# Shaping a minibinder against archaeal VapC9

The binder covers a mostly helical surface of VapC9, an archaeal PIN-like domain-containing protein. Here leucines, an isoleucine and a tryptophan lie among aspartates and arginines, beside a loop carrying an asparagine.

Target sequence: MGPSRADPMVSVLVDACGWVSLIDAGLNLDISLNEVVGMADLKITAGVKGELDALSETRGGLLLDLLYSRSEVIDSEHGHTDDALLALATQNRWPVLTVDRVLKKRLVESGCSYIEVTSGPSLRMVEA

Starting binder, 65 residues: QRFFRRMYLRERRRFPRRMRRHFRRFYRKFLRYIRREGLPRRQQEGLFDQLLSTMEFLDRRRNNQ

Structure prediction before any mutation:
Amino acid sequence: MGPSRADPMVSVLVDACGWVSLIDAGLNLDISLNEVVGMADLKITAGVKGELDALSETRGGLLLDLLYSRSEVIDSEHGHTDDALLALATQNRWPVLTVDRVLKKRLVESGCSYIEVTSGPSLRMVEA
Amino acid sequence: QRFFRRMYLRERRRFPRRMRRHFRRFYRKFLRYIRREGLPRRQQEGLFDQLLSTMEFLDRRRNNQ
Repeated sequence: MGPSRADPMVSVLVDACGWVSLIDAGLNLDISLNEVVGMADLKITAGVKGELDALSETRGGLLLDLLYSRSEVIDSEHGHTDDALLALATQNRWPVLTVDRVLKKRLVESGCSYIEVTSGPSLRMVEA
Repeated sequence: QRFFRRMYLRERRRFPRRMRRHFRRFYRKFLRYIRREGLPRRQQEGLFDQLLSTMEFLDRRRNNQ
């Protein structure tokens, strides 16, 4: 099957805990996301960037560098990272890569999808 | 160990000269990270593969400008 010129890209919001869990599981973000959403572009909030920056103080900067170098940073008026992610997901209908149970529940209650890391290891899309 | 250095040298030939400085910077950070975290070999290989995917993305993005 040849690629369509108009194949849609799916924007995915990346939560810091989702990124770390994916890497710790040994998964490749591009291959794994392609299996669940197809072609994806990556979005992070300033809050997520800040969390990864803080993590860099103990684990080094590679994880931040890998994600930041290929993600669009989306500004949000919300002070809390979870609130910003939920607002952006709701406004744009973007799924969120996360393993946070509270955020997952809030996403589902707001009609939004999430992507989680499972024990396979693999990614799983949970559609609203 | 020489396994990743061999892979790095082979793989960097796939990228234009302008990308090689970026690749080297990421590779040095990768080596420090795997030593510091003590990751199993499978996870080290997965992380190196992620580094390659990132380099491929950055190369593709610049070609589309």

All structures and changes in binding here come from computation, not measurement. Each mutant makes replacements in the baseline, the best binder so far, and is compared with it.

## Methionine 7 to leucine, aspartate 49 to serine

Q: Met7, in helix 1, has no steady target contact, while Asp49, in helix 3, hydrogen-bonds to target Asn28. Should this mutant be considered a gain-of-binding variant?

A: Yes, it gains predicted binding and becomes the baseline. Ser49 keeps the Asn28 bonds, and binder Gln50 and Ser53 now touch target Leu29 and Asp30. Removing a negative charge near Asp30 may help, though Leu7 could contribute indirectly.

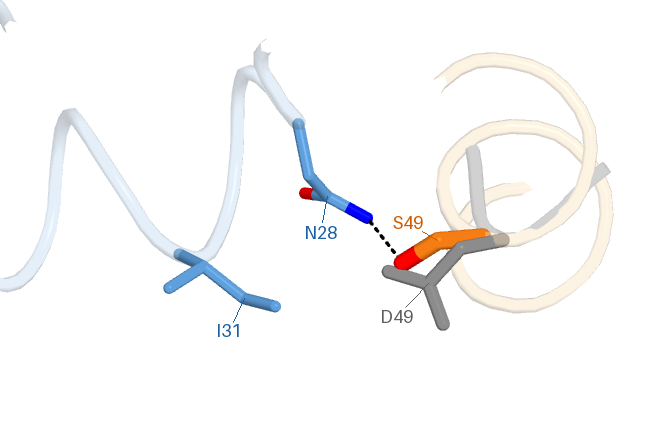
Aspartate 49 (gray) to serine (orange), with target Asn28 and Ile31 (blue). Only one of the repeated predictions is pictured each time, with dashes for its possible hydrogen bonds; the text counts only contacts that most of the models share.

## Phenylalanine 26 to leucine, phenylalanine 57 to leucine

Q: Phe26, in helix 2, rests against target Leu62, Asp65 and Leu66, and Phe57, in helix 3, against target Arg70. Do these replacements strengthen, weaken or preserve binding?

A: They roughly preserve it, by this prediction, and the baseline stays. Leu57 still meets Arg70, while Leu26 only grazes its patch. Neither ring appears essential.

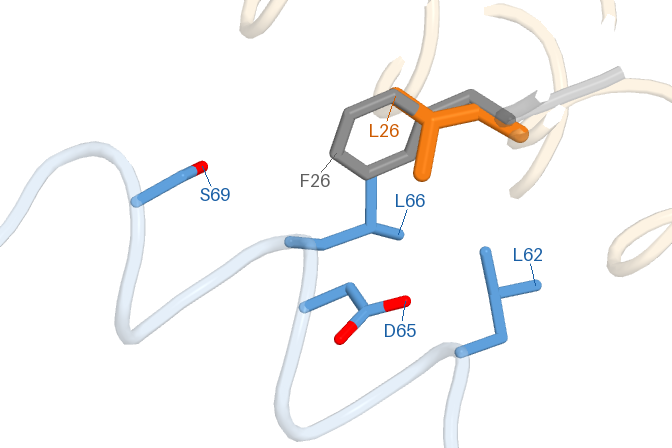
Phenylalanine 26 to leucine, with target Leu62, Asp65, Leu66 and Ser69.

## Phenylalanine 26 to isoleucine, glutamate 37 to lysine, glutamine 50 to methionine

Q: Phe26 covers that same patch, loop residue Glu37 salt-bridges target Arg59, and Gln50 touches target Trp19 while hydrogen-bonding to Asp30 and the Leu29 backbone. Which direction does binding move?

A: Downward, as modelled. Ile26 makes little contact, Lys37 pairs with target Asp24, and binder Tyr33 loses Arg59. Met50 gives up Trp19 and both hydrogen bonds, suggesting a role for the amide, although no replacement is isolated.

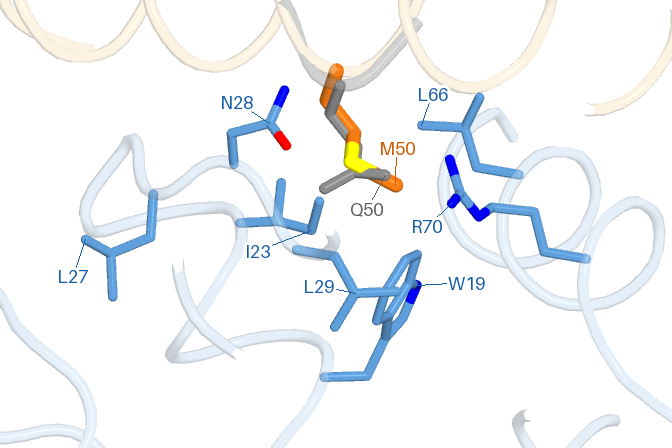
Glutamine 50 to methionine, with target residues including Trp19, Asn28, Leu29 and Arg70.

## Glutamate 37 to proline, glutamate 45 to leucine

Q: Glu37 pairs with target Arg59, whereas Glu45, in helix 3, has no steady partner. Is this a gain-of-binding variant?

A: Yes, it is predicted to gain binding, and both replacements carry forward. Neither new residue holds the target, so contacts do not explain the gain. Proline might stiffen the loop in a useful shape.

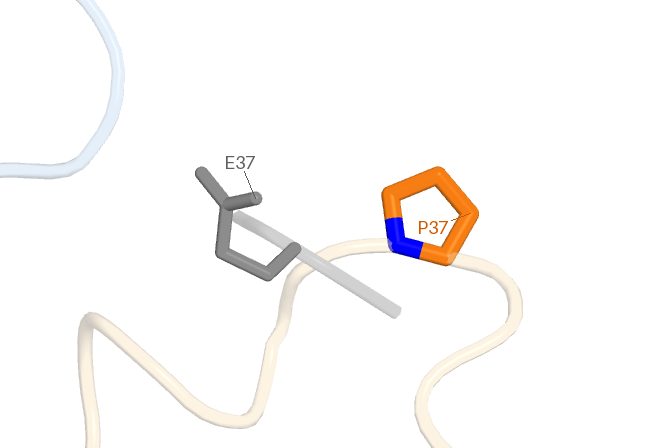
Glutamate 37 to proline, with the old binder overlaid on the new pose and no target residue nearby.

## Phenylalanine 30 to isoleucine, phenylalanine 57 to glutamate, leucine 58 to serine

Q: Phe30, in helix 2, brushes target Leu62, while Phe57 and Leu58 lie against target Arg70 and Ser69. What is your best estimate: stronger, weaker or preserved binding?

A: Much weaker, by this prediction, with no reliable bound arrangement. Making two hydrophobic residues polar plausibly loosens this end of helix 3, but Ile30 may share responsibility.

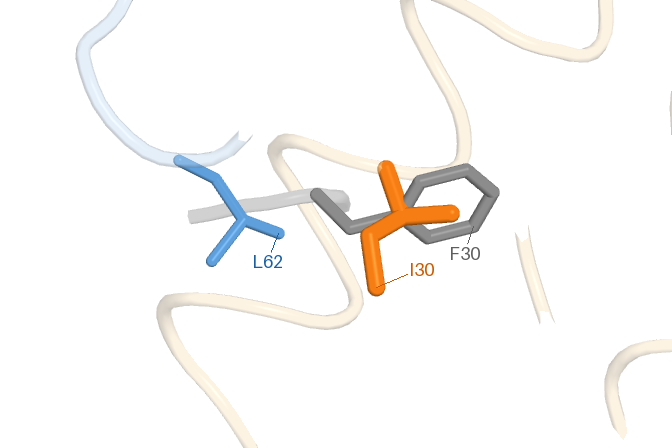
Phenylalanine 30 to isoleucine, with target Leu62.

## Phenylalanine 26 to tryptophan, arginine 36 to aspartate, serine 49 to threonine

Q: Phe26 touches target Asp65 and Leu66, loop residue Arg36 leans on target Arg59 despite their like charges, and Ser49 bonds to target Asn28. Which way does binding move?

A: Downward, in the prediction. Trp26 adds contacts, including a hydrogen bond to Asp65, but Asp36 disengages and Thr49 loses the Asn28 bonds. These losses may outweigh anything the larger ring offers.

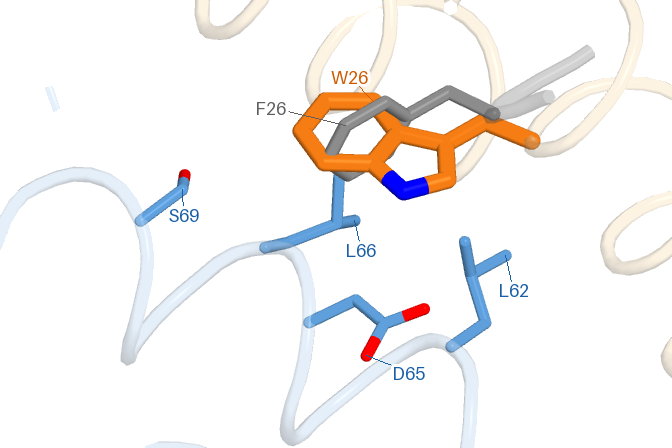
Phenylalanine 26 to tryptophan, with target Leu62, Asp65, Leu66 and Ser69.

## Arginine 42 to methionine, glutamine 43 to histidine, leucine 47 to isoleucine

Q: In helix 3, Arg42 skims target Ala25 and Gly26, Gln43 bonds to the target's Asp24 backbone, and Leu47 spans target Ile23 and Leu62. Should this count as a gain-of-binding variant?

A: No, predicted binding falls sharply. Met42 stays marginal, His43 bonds to the Ile23 backbone instead, and Ile47 loses Leu62. Isoleucine branches closer to the backbone and may bridge the two hydrophobic residues less well.

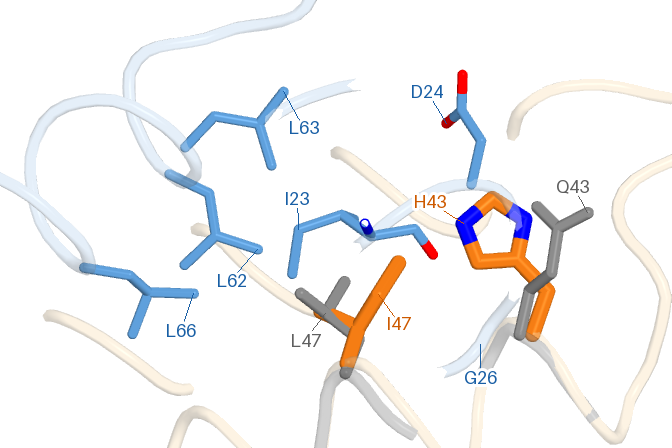
Glutamine 43 to histidine and leucine 47 to isoleucine, with target residues including Ile23, Asp24 and Leu62.

## Glutamine 50 to tyrosine, arginine 60 to tryptophan

Q: Gln50 sits against target Trp19 and bonds to Leu29 and Asp30, while binder Arg60, late in helix 3, has no steady contact. Does this mutant strengthen, weaken or preserve binding?

A: It greatly weakens predicted binding, and the binder cannot be placed with confidence. Tyrosine may be too bulky for the glutamine's site, though an effect of Trp60 cannot be excluded.

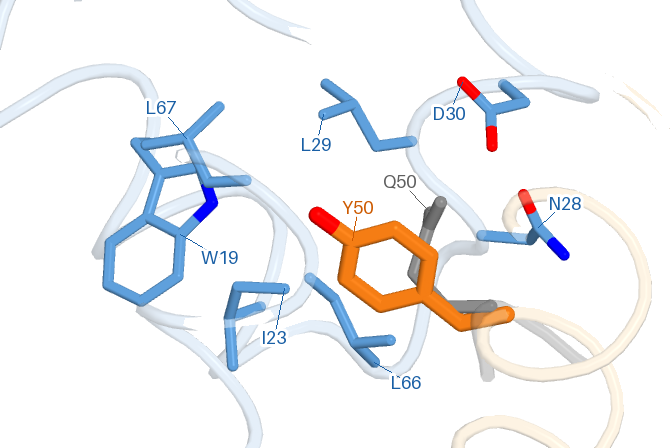
Glutamine 50 to tyrosine, with target residues including Trp19, Ile23, Leu29 and Asp30.

## Methionine 19 to isoleucine, lysine 29 to glycine, leucine 39 to phenylalanine

Q: Binder loop residues Met19 and Leu39 lack steady contacts. Lys29, in helix 2, touches target Leu62 and salt-bridges Asp65. Which direction does binding move?

A: Upward, as computed, giving a new baseline. Gly29 forfeits the salt bridge, but Phe39 settles against target Asp24, binder Tyr33 bonds to that aspartate, and binder Phe26 and Leu51 reach Leu62. Together the replacements seem to allow closer packing.

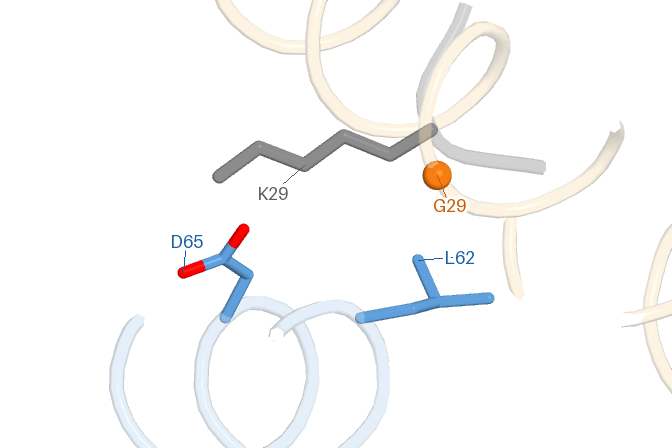
Lysine 29 to glycine, with target Leu62 and Asp65.

## Arginine 20 to glutamine, proline 37 to glutamate, arginine 60 to glutamate

Q: Arg20 in helix 2, Pro37 and Arg60 all lack steady target contacts. Is this mutant a gain-of-binding variant?

A: No, the predicted loss is large. Only Glu37 makes contact, restoring the bridge to target Arg59, while binder Arg25 and Tyr33 lose their links to target Asp65 and Asp24. Removing proline may shift the adjoining helix.

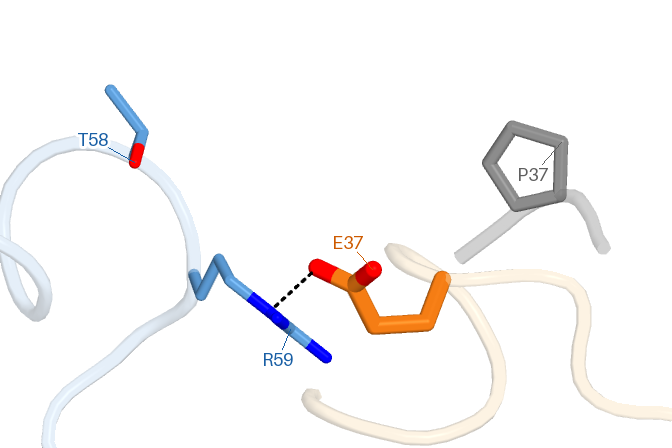
Proline 37 to glutamate, with target Thr58 and Arg59 and the old binder overlaid on the new pose.

## Leucine 52 to asparagine, methionine 55 to alanine, arginine 62 to leucine

Q: None of these residues in binder helix 3 steadily touches the target. Would you estimate stronger, weaker or preserved binding?

A: About preserved, by this prediction, so the baseline stands. The new side chains also stay off the interface, which probably explains the tolerance, although binder Phe26 loses target Leu62.

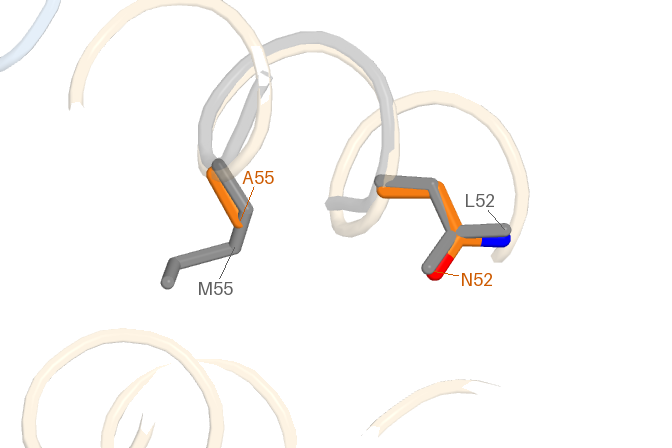
Leucine 52 to asparagine and methionine 55 to alanine, with no target residue nearby.

## Phenylalanine 26 to methionine, leucine 51 to valine, threonine 54 to isoleucine

Q: Phe26 and helix 3 residues Leu51 and Thr54 converge on target Leu66, and the first two also touch target Leu62. Which way does binding move?

A: Steeply downward, as modelled. Met26 loses Leu62, Val51 scarcely reaches either leucine, and Ile54 adds target Arg70. Valine's shortness is a plausible cause, though the replacements are not separated.

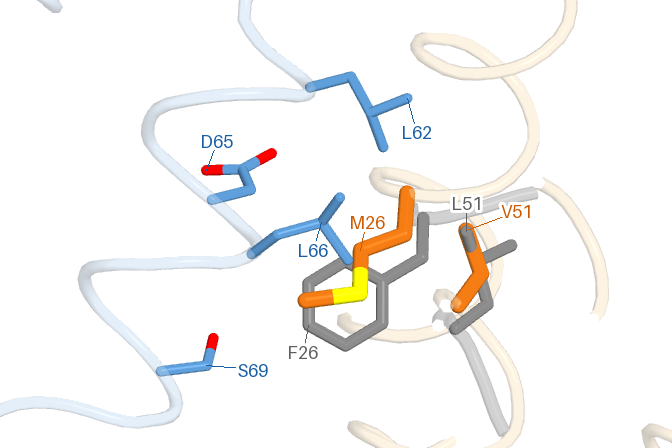
Phenylalanine 26 to methionine and leucine 51 to valine, with target Leu62, Asp65, Leu66 and Ser69.

## Histidine 22 to isoleucine, proline 37 to glutamate

Q: Neither His22, in helix 2, nor Pro37 has a lasting target contact. Should this be considered a gain-of-binding variant?

A: No, it loses predicted binding. Ile22 stays unengaged and Glu37 pairs with target Arg59, but binder Leu51 leaves target Leu62 and Leu66. The loop change may again disturb contacts elsewhere.

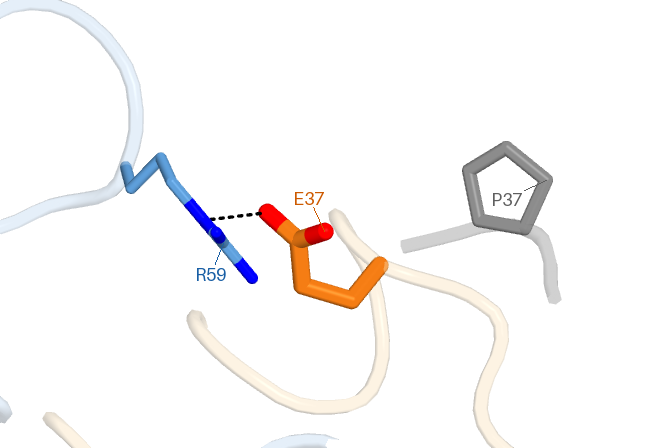
Proline 37 to glutamate, with target Arg59 and the old binder overlaid on the new pose.

## Phenylalanine 26 to tyrosine, leucine 51 to phenylalanine

Q: Both original residues nestle against target Leu62 and Leu66. Do the replacements strengthen, weaken or preserve binding?

A: They weaken it greatly, by this prediction. Tyr26 bonds to the target's Asp65 backbone but loses Leu62, and Phe51 merely grazes Leu66. This hydrophobic patch appears to reward shape more than bulk.

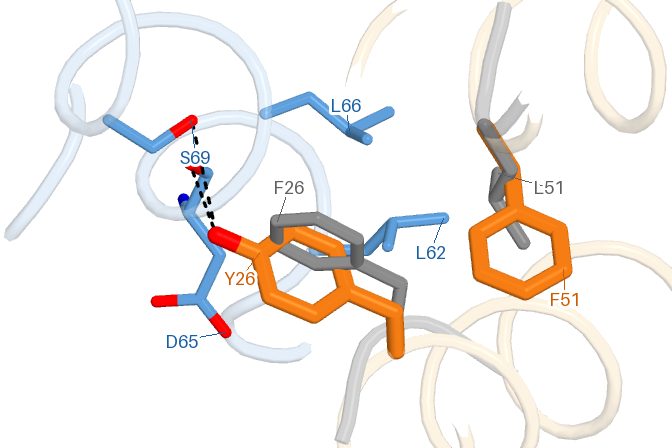
Phenylalanine 26 to tyrosine and leucine 51 to phenylalanine, with target Leu62, Asp65, Leu66 and Ser69.

## Tyrosine 33 to asparagine, arginine 42 to alanine, phenylalanine 57 to tryptophan

Q: Tyr33, in helix 2, contacts target Ile23, Arg59 and Leu63, hydrogen-bonding to Asp24 and Arg59. Arg42 brushes target Pro121, and Phe57 meets target Arg70. Which direction does binding move?

A: Far downward, in the prediction. Asn33 manages only a bond to the Arg59 backbone, while Ala42 stays marginal and Trp57 keeps Arg70. Losing tyrosine's ring and hydroxyl is the likeliest cause, though unproven.

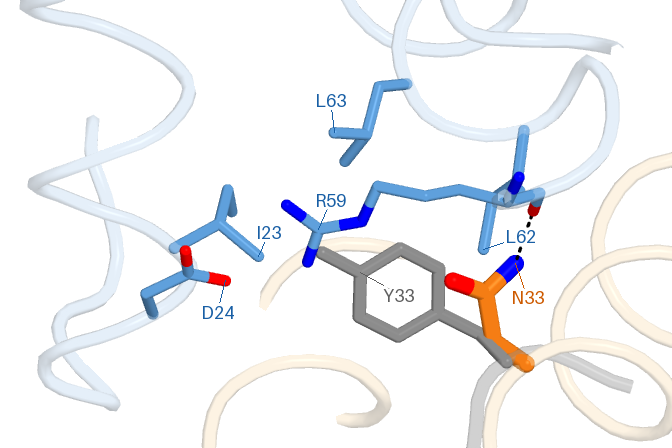
Tyrosine 33 to asparagine, with target Ile23, Asp24, Arg59, Leu62 and Leu63.

## Proline 37 to glutamate, leucine 52 to asparagine

Q: Neither Pro37 nor Leu52 steadily contacts the target. Is this a gain-of-binding variant?

A: No, computed binding drops heavily. Neither new residue engages, and binder Arg25 and Tyr33 again lose target Asp65 and Asp24. Since Asn52 is tolerated in an earlier mutant, suspicion falls on position 37.

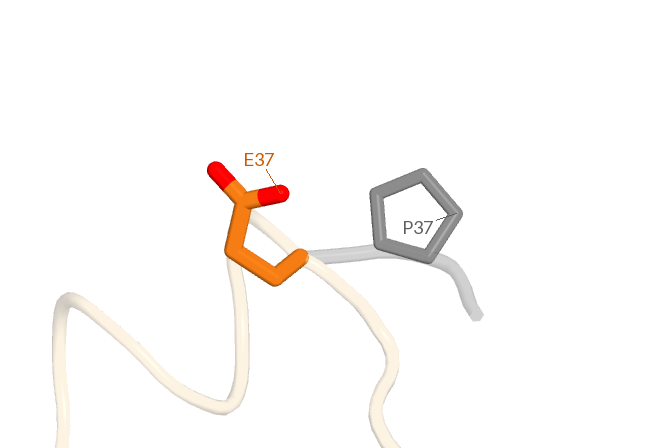
Proline 37 to glutamate, with the old binder overlaid on the new pose and no target residue nearby.

## What this target wants

The best design combines methionine 7 to leucine, methionine 19 to isoleucine, lysine 29 to glycine, glutamate 37 to proline, leucine 39 to phenylalanine, glutamate 45 to leucine and aspartate 49 to serine. Its predicted binding is far better than the starting binder's, with a confidently modelled interface.

Final sequence: QRFFRRLYLRERRRFPRRIRRHFRRFYRGFLRYIRRPGFPRRQQLGLFSQLLSTMEFLDRRRNNQ

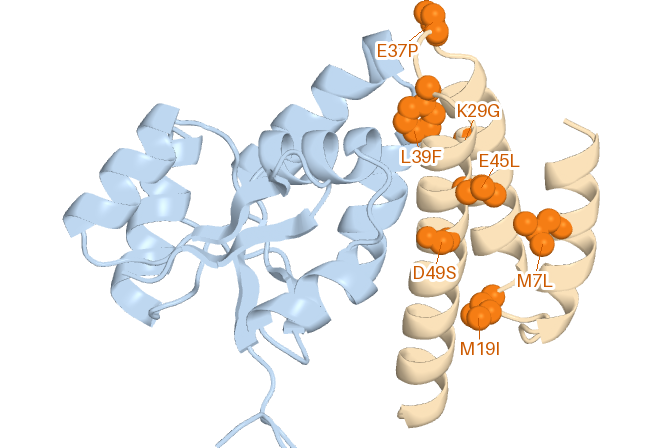
The final complex, with the target pale blue, the binder pale orange and replaced side chains as orange spheres.

The predictions favor well-fitted hydrophobic side chains over target Ile23, Leu62 and Leu66: leucines at binder positions 47 and 51, and phenylalanine at 26, where leucine is tolerated. Around these, they favor binder Tyr33 linking target Asp24 and Arg59, Phe39 against Asp24, a small Ser49 bonding to target Asn28, and the Gln50 amide beside target Trp19. They also favor proline at binder position 37 and hydrophobic residues at 57 and 58.

Mutants fare worse in prediction when they shrink Tyr33, resize Leu51, replace Gln50 or trade Pro37 for glutamate, even where a salt bridge results. Because every mutant combines replacements, these preferences remain inferences.